Side-chain swaps in a minibinder against a Mycoplasma ATP-binding cassette domain-containing protein

Target sequence: MLEFKDVALSYENKEVLSNLNLNFHTGEIVGLIGRSGQGKSTILKSIFDLDIVLKGEIIYNGQVVNKLPKKGLKHYKSIISFIDAETLSLSNYDAYKNILFNFNNYTNCLNALFHHLTVAQLNQLWDLFTKFELQDYALTPLNMLSSGQKQRFNFIAGVFNRSEILLCDEVTSNLDMNNSHKIFAHLEELKEQKLIITAIHDIDLAMQYCDRLVAIKGGEIVNIIQKQDYKKELLALYFDE

Starting binder sequence: MSLAQEAILAVRALLGPGHPARPGLSVYIRRLERDGADEALRRVARIFRETGDPLEAQRRAFLLIQVAKDEARRRRE

In silico complex, binder last:
């Protein structure tokens, strides 16, 4: 369980979010909703970048994490996978090499040094490529991929990593609906094993795949809606256009 | 004909013209040639000649990436 107790968050040394009281559990997908600029990404970043927490406590499995010493903080960060538009960034290297650079679950120090995957890990990765219809592009430089292909490789890189907490920002913004459904269907497969929080900009995906929604407006949480209470007309107030 | 040329032709024969996997596989095969990874080149050619299914052939070639890397490293020693 990840918990925010009376949390306030900064951006550029200004308090931009306040009175955050939230909890998140393994077994659910929680969607953050709100119009652009209302603080969805800041909430996601605060889980990894604890320096932006001005007040309150972030608690993971009973431990206050925003007050950990350096060793404890390193371990906490190691169990988080943050998926965004910049997950893979080595534009002249192919998608496979980018994923190896980003990978966090090498079996020993020599394998990490040489970016050596086991046969089981290679099969896992290939299965992910096939699932997202990217098998033909695994050896293609990032700068030659479409934005939608890159977005799907970013997602693959994030879920291929070992994690307990999976944070998703901008994972479907350049995808058609079929590929967006594939992303969220995969998140549903993972939710029994991972704590999943995603910023969502599409009302239909939010209603279909999120077990509950957290609405942000004016730097505060203004509503928490359970799936049985979803009404598209009311939710539309929290989405652009 | 070189081992790399045999592998490239085997890839072309199975995948056909314009297949999006061909450029990346060609780069991979030329790296194997540069590194002197002759056994890996023979395996790639065999895979694409014998597997029959383009997706499975690509998967098998992808799984060889670590074996080919180890072969090239040993030849430099």
């Amino acid at each position: 369980m990840l918990e925010f107790k009376d949390v306030a968050l900064s951006y550029e040394n200004k308090e931009v979010l306040s009175n955050l009281n939230l909890n998140f559990h393994t077994g659910e997908i929680v969607g953050l909703i709100g119009r652009s600029g209302q603080g969805k990404s800041t909430i996601l970043k605060s889980i990894f970048d604890l320096d932006i927490v001005l007040k309150g406590e972030i608690i993971y499995n009973g431990q206050v994490v925003n007050k950990l010493p350096k060793k404890g903080l390193k371990h906490y960060k190691s169990i988080i996978s943050f998926i965004d538009a910049e997950t893979l960034s080595l534009s002249n290297y192919d998608a496979y090499k980018n994923i190896l650079f980003n990978f966090n679950n090498y079996t020993n120090c020599l394998n990490a040094l040489f970016h050596h995957l086991t046969v089981a890990q290679l099969n896992q990765l290939w299965d992910l490529f096939t699932k997202f219809e990217l098998q033909d592009y695994a050896l293609t430089p990032l700068n030659m991929l479409s934005s939608g292909q890159k977005q799907r490789f970013n997602f693959i890189a994030g879920v291929f990593n070992r994690s307990e907490i999976l944070l998703c920002d901008e994972v479907t913004s350049n995808l058609d609906m079929n590929n967006s459904h594939k992303i969220f269907a995969h998140l549903e497969e993972l939710k029994e094993q991972k704590l999943i929080i995603t910023a969502i900009h599409d009302i239909d995906l939010a209603m279909q795949y999120c077990d509950r929604l957290v609405a942000i407006k004016g730097g505060e949480i203004v509503n928490i809606i359970q799936k049985q209470d979803y009404k598209k007309e009311l939710l539309a107030l929290y989405f652009d256009e | 004909m070189s081992l790399a040329q045999e592998a490239i032709l085997a890839v072309r024969a199975l995948l056909g013209p314009g297949h999006p996997a061909r450029p990346g596989l060609s780069v991979y095969i030329r790296r194997l040639e540069r590194d002197g990874a002759d056994e890996a080149l023979r395996r790639v050619a065999r895979i694409f000649r014998e597997t029959g299914d383009p997706l499975e052939a690509q998967r098998r070639a992808f799984l060889l990436i670590q074996v080919a890397k180890d072969e090239a490293r040993r030849r430099r020693e």

The site combines target helices, bearing Y96, F114, L122 and W126, with loops that include H116 and the stretch from Q135 to T140. The 77-residue binder meets it mainly through helices 2 and 4. Below, residues numbered up to 77 are the binder's, and higher numbers are the target's. All structures are computer models, and the binding effects are predicted from them, not measured. Each variant is compared with the reference, the best design so far.

Q: Does Q58R improve or worsen binding?

A: It worsens predicted binding greatly. Q58, in helix 4, rests against target W126 and hydrogen-bonds to D136. With arginine, no reliable bound arrangement emerges. Although its charge complements aspartate, the longer side chain may not fit.

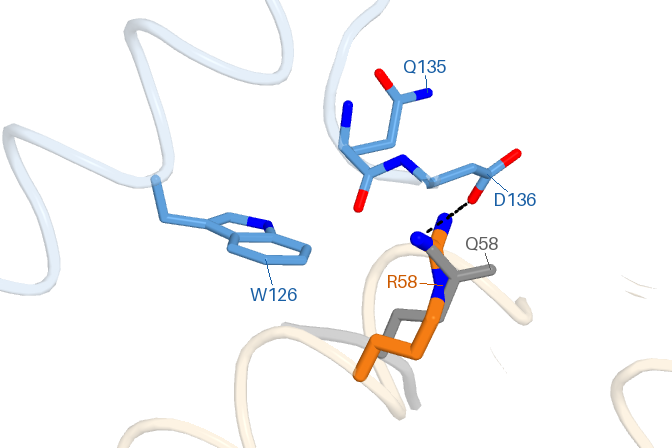
Q58R, with the old side chain in gray, the new in orange, and target W126, Q135 and D136 in blue. Only one of the repeated predictions is pictured each time, with dashes for its possible hydrogen bonds; the text goes by what most predictions agree on, which may be fewer bonds.

Q: Would L63I be a step backward?

A: No, it is a predicted step forward and becomes the reference. Both side chains touch target L122 from helix 4. Elsewhere, Y28 gains a hydrogen bond to D94 and H19 meets D136, while K69 loses its bond to the F114 backbone. Isoleucine branches closer to the backbone, which may seat the binder differently.

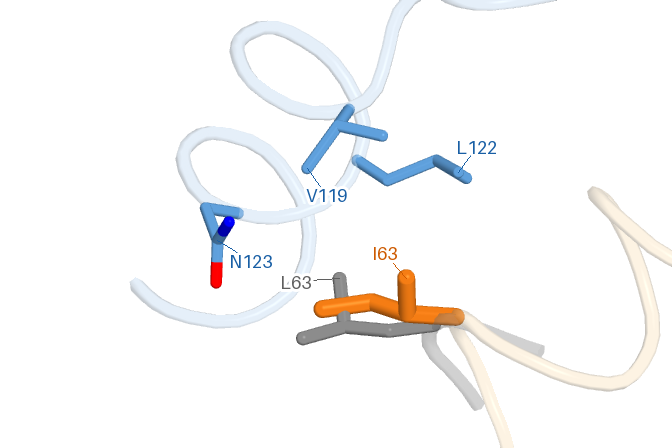
L63I beside target V119, L122 and N123.

Q: Would L9A+E77A bind less well than the reference?

A: No, it is expected to bind better, and both swaps carry forward. L9, in helix 1, has no lasting target contact, and the terminal E77 only grazes F114. Neither alanine engages the target steadily here, so the contacts do not explain the gain, and neither swap can be credited alone.

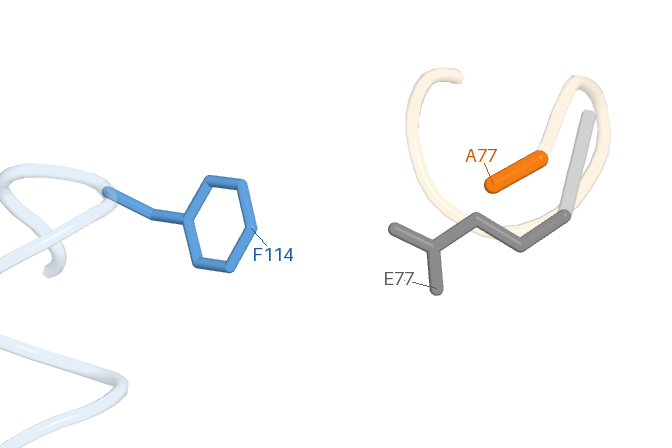
E77A near target F114.

Q: Does R59A help or harm binding?

A: It does great harm in the model. R59, in helix 4, lies against target W126, hydrogen-bonds to N123 and forms a salt bridge with D127. Alanine keeps none of this. The binder shifts, bringing A59 against Y96, parting I63 from L122 and breaking the hydrogen bond between Q66 and Y96.

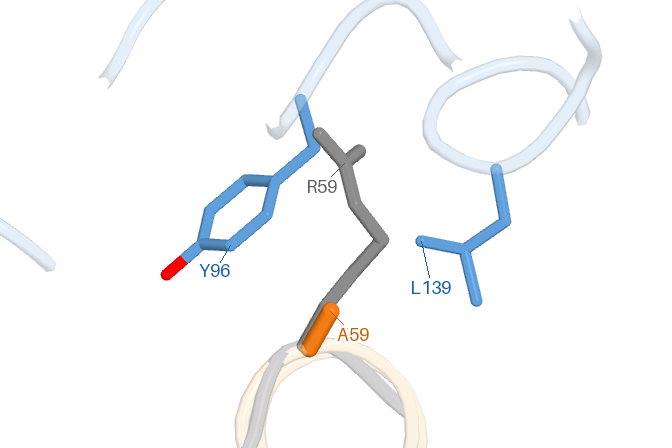
R59A with target Y96 and L139, the old binder superimposed on the new pose.

Q: Would A21N+G24Y set the binder back?

A: Yes, predicted binding falls sharply. In helix 2, A21 sits against target D136 and G24 brushes L139. The variant cannot be placed with confidence. Larger side chains probably crowd this target loop, though either swap could be responsible.

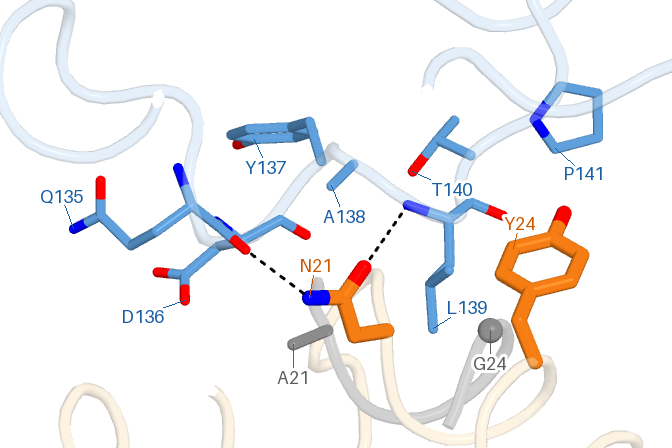
A21N+G24Y along the target stretch from Q135 to P141.

Q: Would R73E weaken binding relative to the reference?

A: No, computed binding is far better, and this becomes the reference. Near the end of helix 4, arginine's contact with target F114 gives way to a glutamate hydrogen bond with H116. R74 replaces D70 in bonding to H116, A21 gains a backbone hydrogen bond with D136, and I63 reaches N123, although Q66 loses its bond to Y96. A carboxylate can accept a hydrogen bond from histidine, which plausibly contributes to the gain.

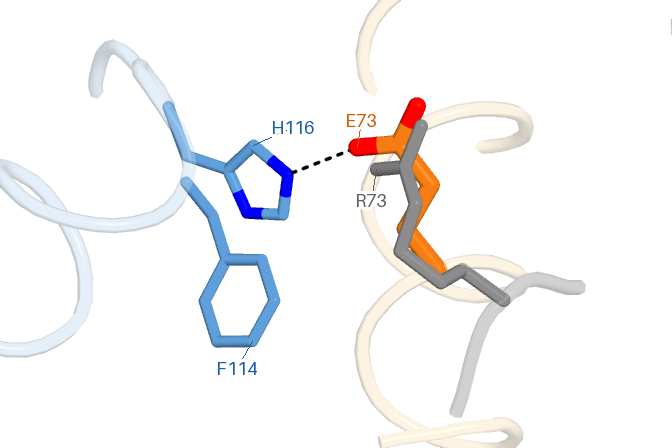
R73E beside target F114 and H116.

Q: Is binding better or worse with V67W?

A: Much worse, by prediction. V67, in helix 4, lightly touches target V119 and L122. Tryptophan finds no stable partner, and the contacts of I63 with N123, R74 with H116 and A77 with F114 disappear. Its bulk may disturb how the helix lies.

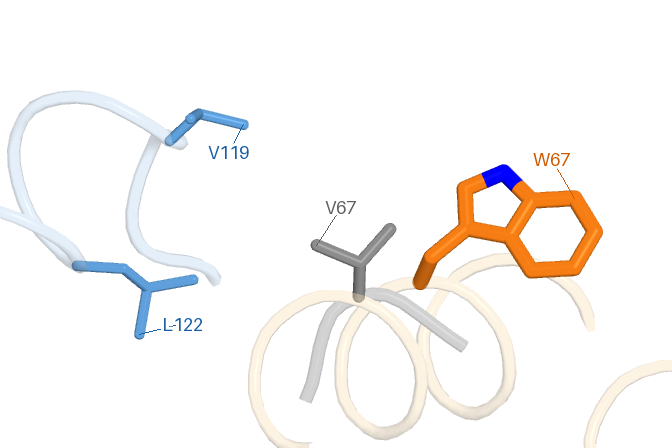
V67W near target V119 and L122.

Q: Would L55F+I63S lose ground?

A: Yes, the predicted loss is large. In helix 4, L55 touches target Q135, and I63 meets L122 and N123. The variant has no dependable bound model. Small, polar serine may sacrifice packing, or phenylalanine may crowd the loop, but the effects cannot be separated.

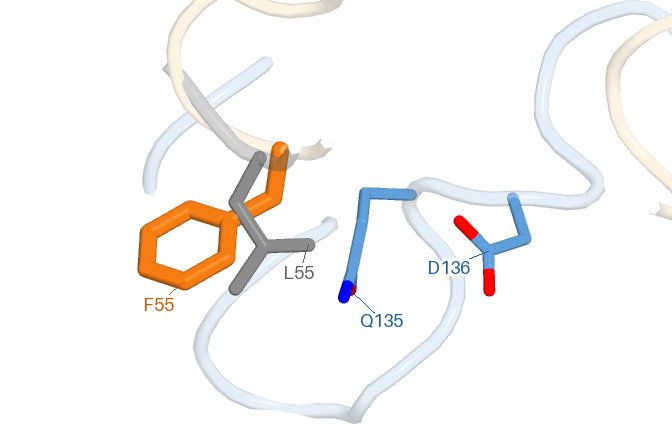
L55F near target Q135 and D136, with the variant superimposed on the earlier design's pose.

Q: Would R31L+R59K bind less well than the reference?

A: No, about as well in the model, so neither swap is kept. In helix 2, R31L removes a positive charge near target K97 and adds no steady contact. K59 retains the W126 packing and D127 salt bridge but loses the hydrogen bond to N123. Lysine seems an adequate substitute, though relief of repulsion at 31 could mask a cost.

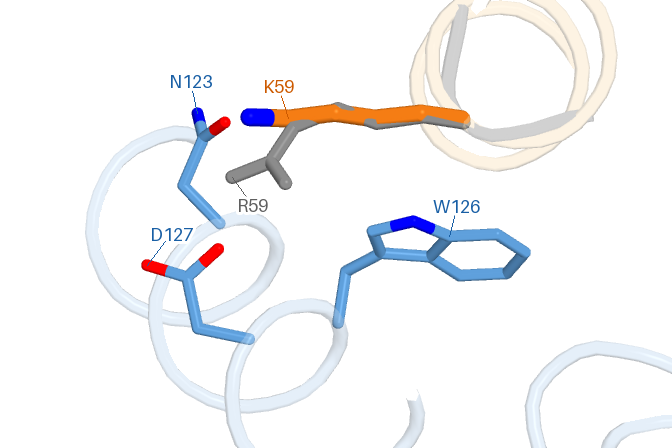
R59K beside target N123, W126 and D127.

Q: Does L55R+Q66M improve or worsen binding?

A: Neither; the prediction looks neutral, and the reference stays. R55 touches target Q135 more lightly than leucine does, while M66, further along helix 4, lies against Y96 and L122 as glutamine does. Position 66 may need reach more than an amide, unless the swaps offset each other.

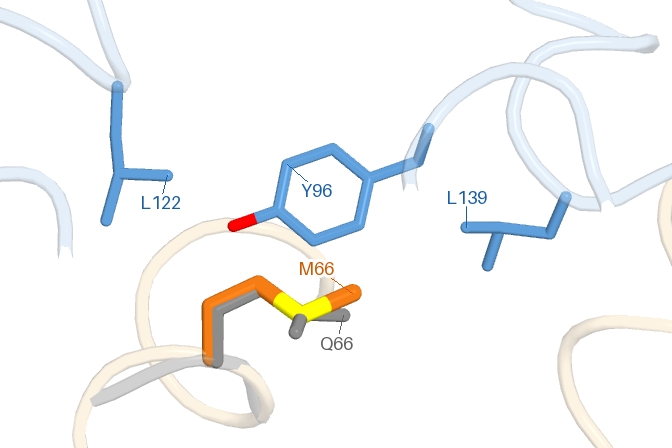
Q66M among target Y96, L122 and L139.

Q: Would Y28R be a step backward?

A: Yes, modelled binding worsens greatly. Y28, in helix 2, hydrogen-bonds to target D94 and leans on L139. Arginine still touches L139 and forms a salt bridge with D94, but F62 loses contact with L122 and L139. The rigid ring may support neighboring hydrophobic packing in a way a charge pair cannot.

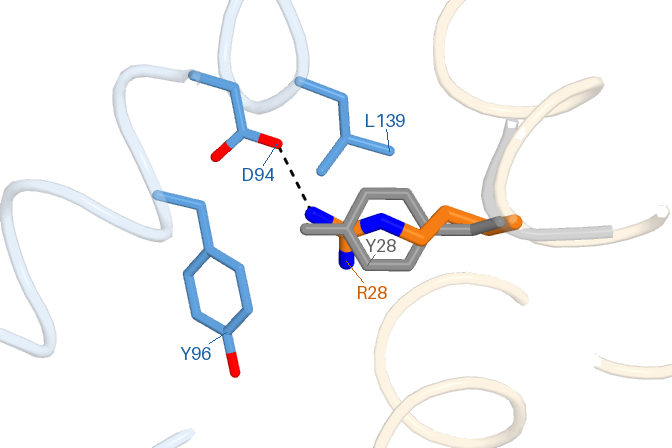
Y28R beside target D94, Y96 and L139.

Q: Would R59H hold the target less well than the reference?

A: Yes, it is expected to bind far less well. Histidine preserves the hydrogen bond to target N123 and the contact with W126, but not the D127 salt bridge. A21 also loses its backbone bond to D136. Histidine is shorter and mostly uncharged, so together with the alanine and lysine variants, this suggests that a positive charge reaching D127 matters.

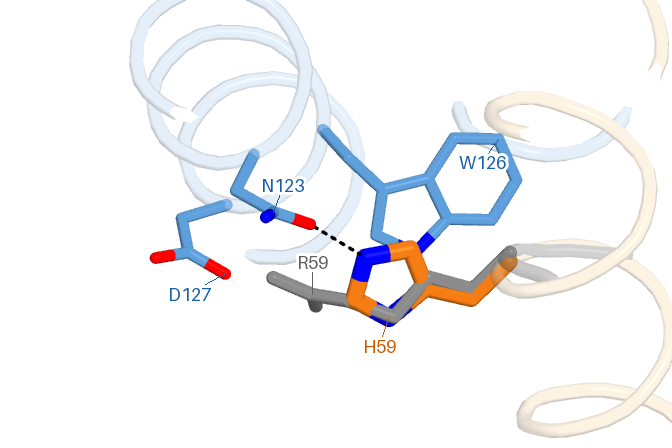
R59H with target N123, W126 and D127.

Q: Does E73D strengthen or weaken binding?

A: It weakens predicted binding. Aspartate still hydrogen-bonds to target H116 and adds packing against it and F114. However, D70 replaces R74 in bonding to H116, and I63 leaves N123. With the charge unchanged, glutamate's extra length probably allows a better placement of the helix.

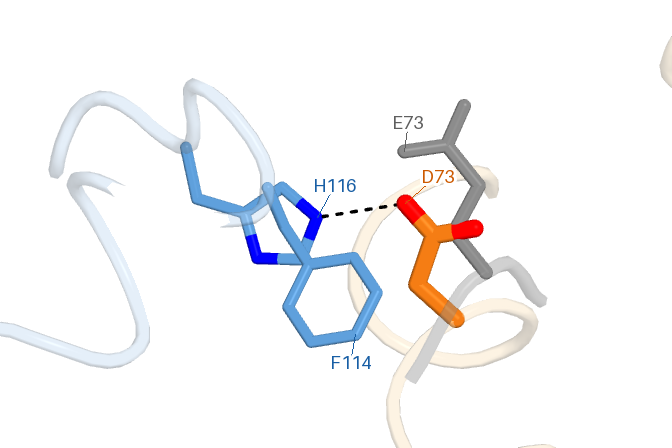
E73D next to target F114 and H116.

Q: Would A21D+F62H be a setback?

A: Yes, a large one in the prediction. A21 nestles against target D136, backbone bonded to backbone, while F62, in helix 4, sits among Y96, L122, W126 and L139. The variant yields no trustworthy complex. Aspartate may repel D136, and polar histidine may suit the hydrophobic patch poorly, but neither swap is tested alone.

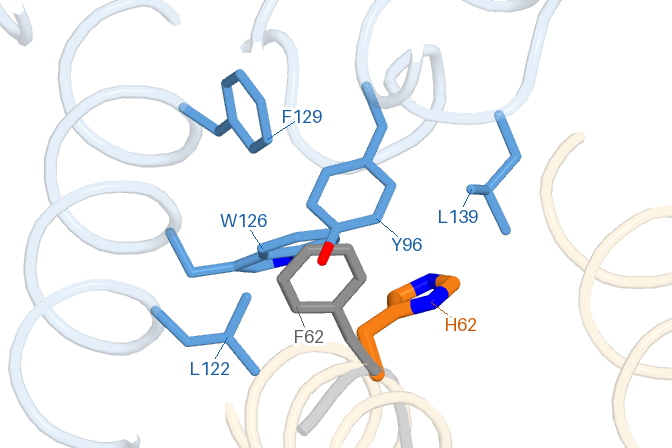
F62H among target Y96, L122, W126, F129 and L139.

Q: Would V67Y bind less well than the reference?

A: Yes, far less well in the model. Where valine skims target V119 and L122, tyrosine presses against H116 and V119. Yet I63, R74 and A77 lose the same contacts as with tryptophan. A large ring here seems to disrupt its neighbors even when it finds partners of its own.

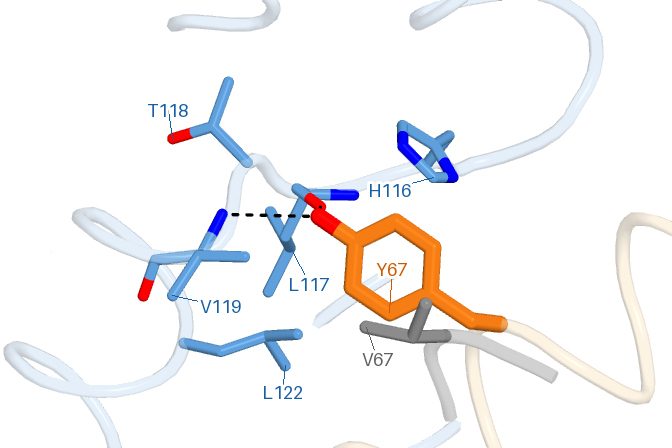
V67Y beside target H116, L117, T118, V119 and L122.

Q: Does A77S improve or worsen binding?

A: Neither; predicted binding is about the same, so alanine stays. Both residues touch target F114 from the binder's tip, and the added hydroxyl appears to matter little.

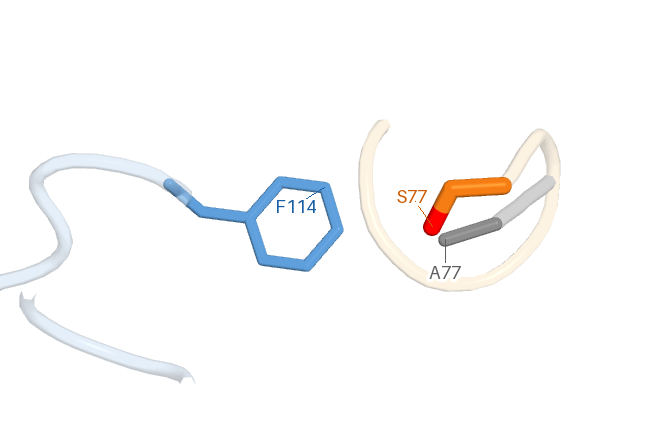
A77S next to target F114.

The best design overall carries L9A+L63I+R73E+E77A. Its interface is confidently modelled, and it is predicted to bind far better than the start.

Final binder sequence: MSLAQEAIAAVRALLGPGHPARPGLSVYIRRLERDGADEALRRVARIFRETGDPLEAQRRAFILIQVAKDEAERRRA

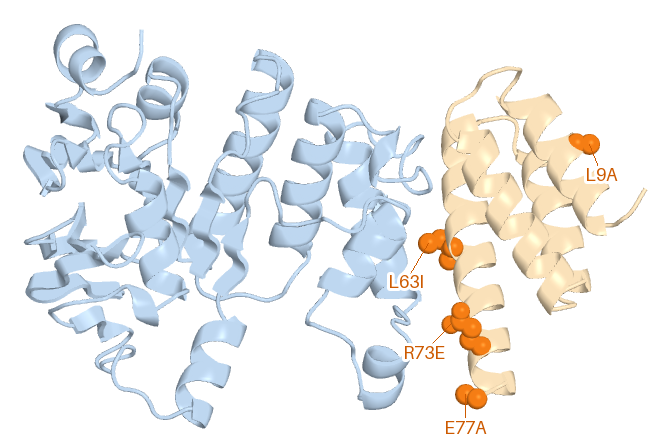
The final complex, with the target in pale blue, the binder in pale orange, and side chains that differ from the start as orange spheres.

The predictions favor a binder whose helix 4 sets hydrophobic F62 and I63 against the patch around target L122, with polar partners around them: glutamine at 58 for D136, a long, positive side chain at 59 for D127, and glutamate, in preference to aspartate or arginine, at 73 for H116. In helix 2, they favor tyrosine at 28 beside D94 and L139, and probably small residues at 21 and 24. Position 77 accepts alanine or serine, and paired swaps suggest some latitude at 31, 55 and 66. They argue against arginine at 28 or 58, losing the charge at 59 and large rings at 67, and, less certainly, against polar replacements at 62 and 63.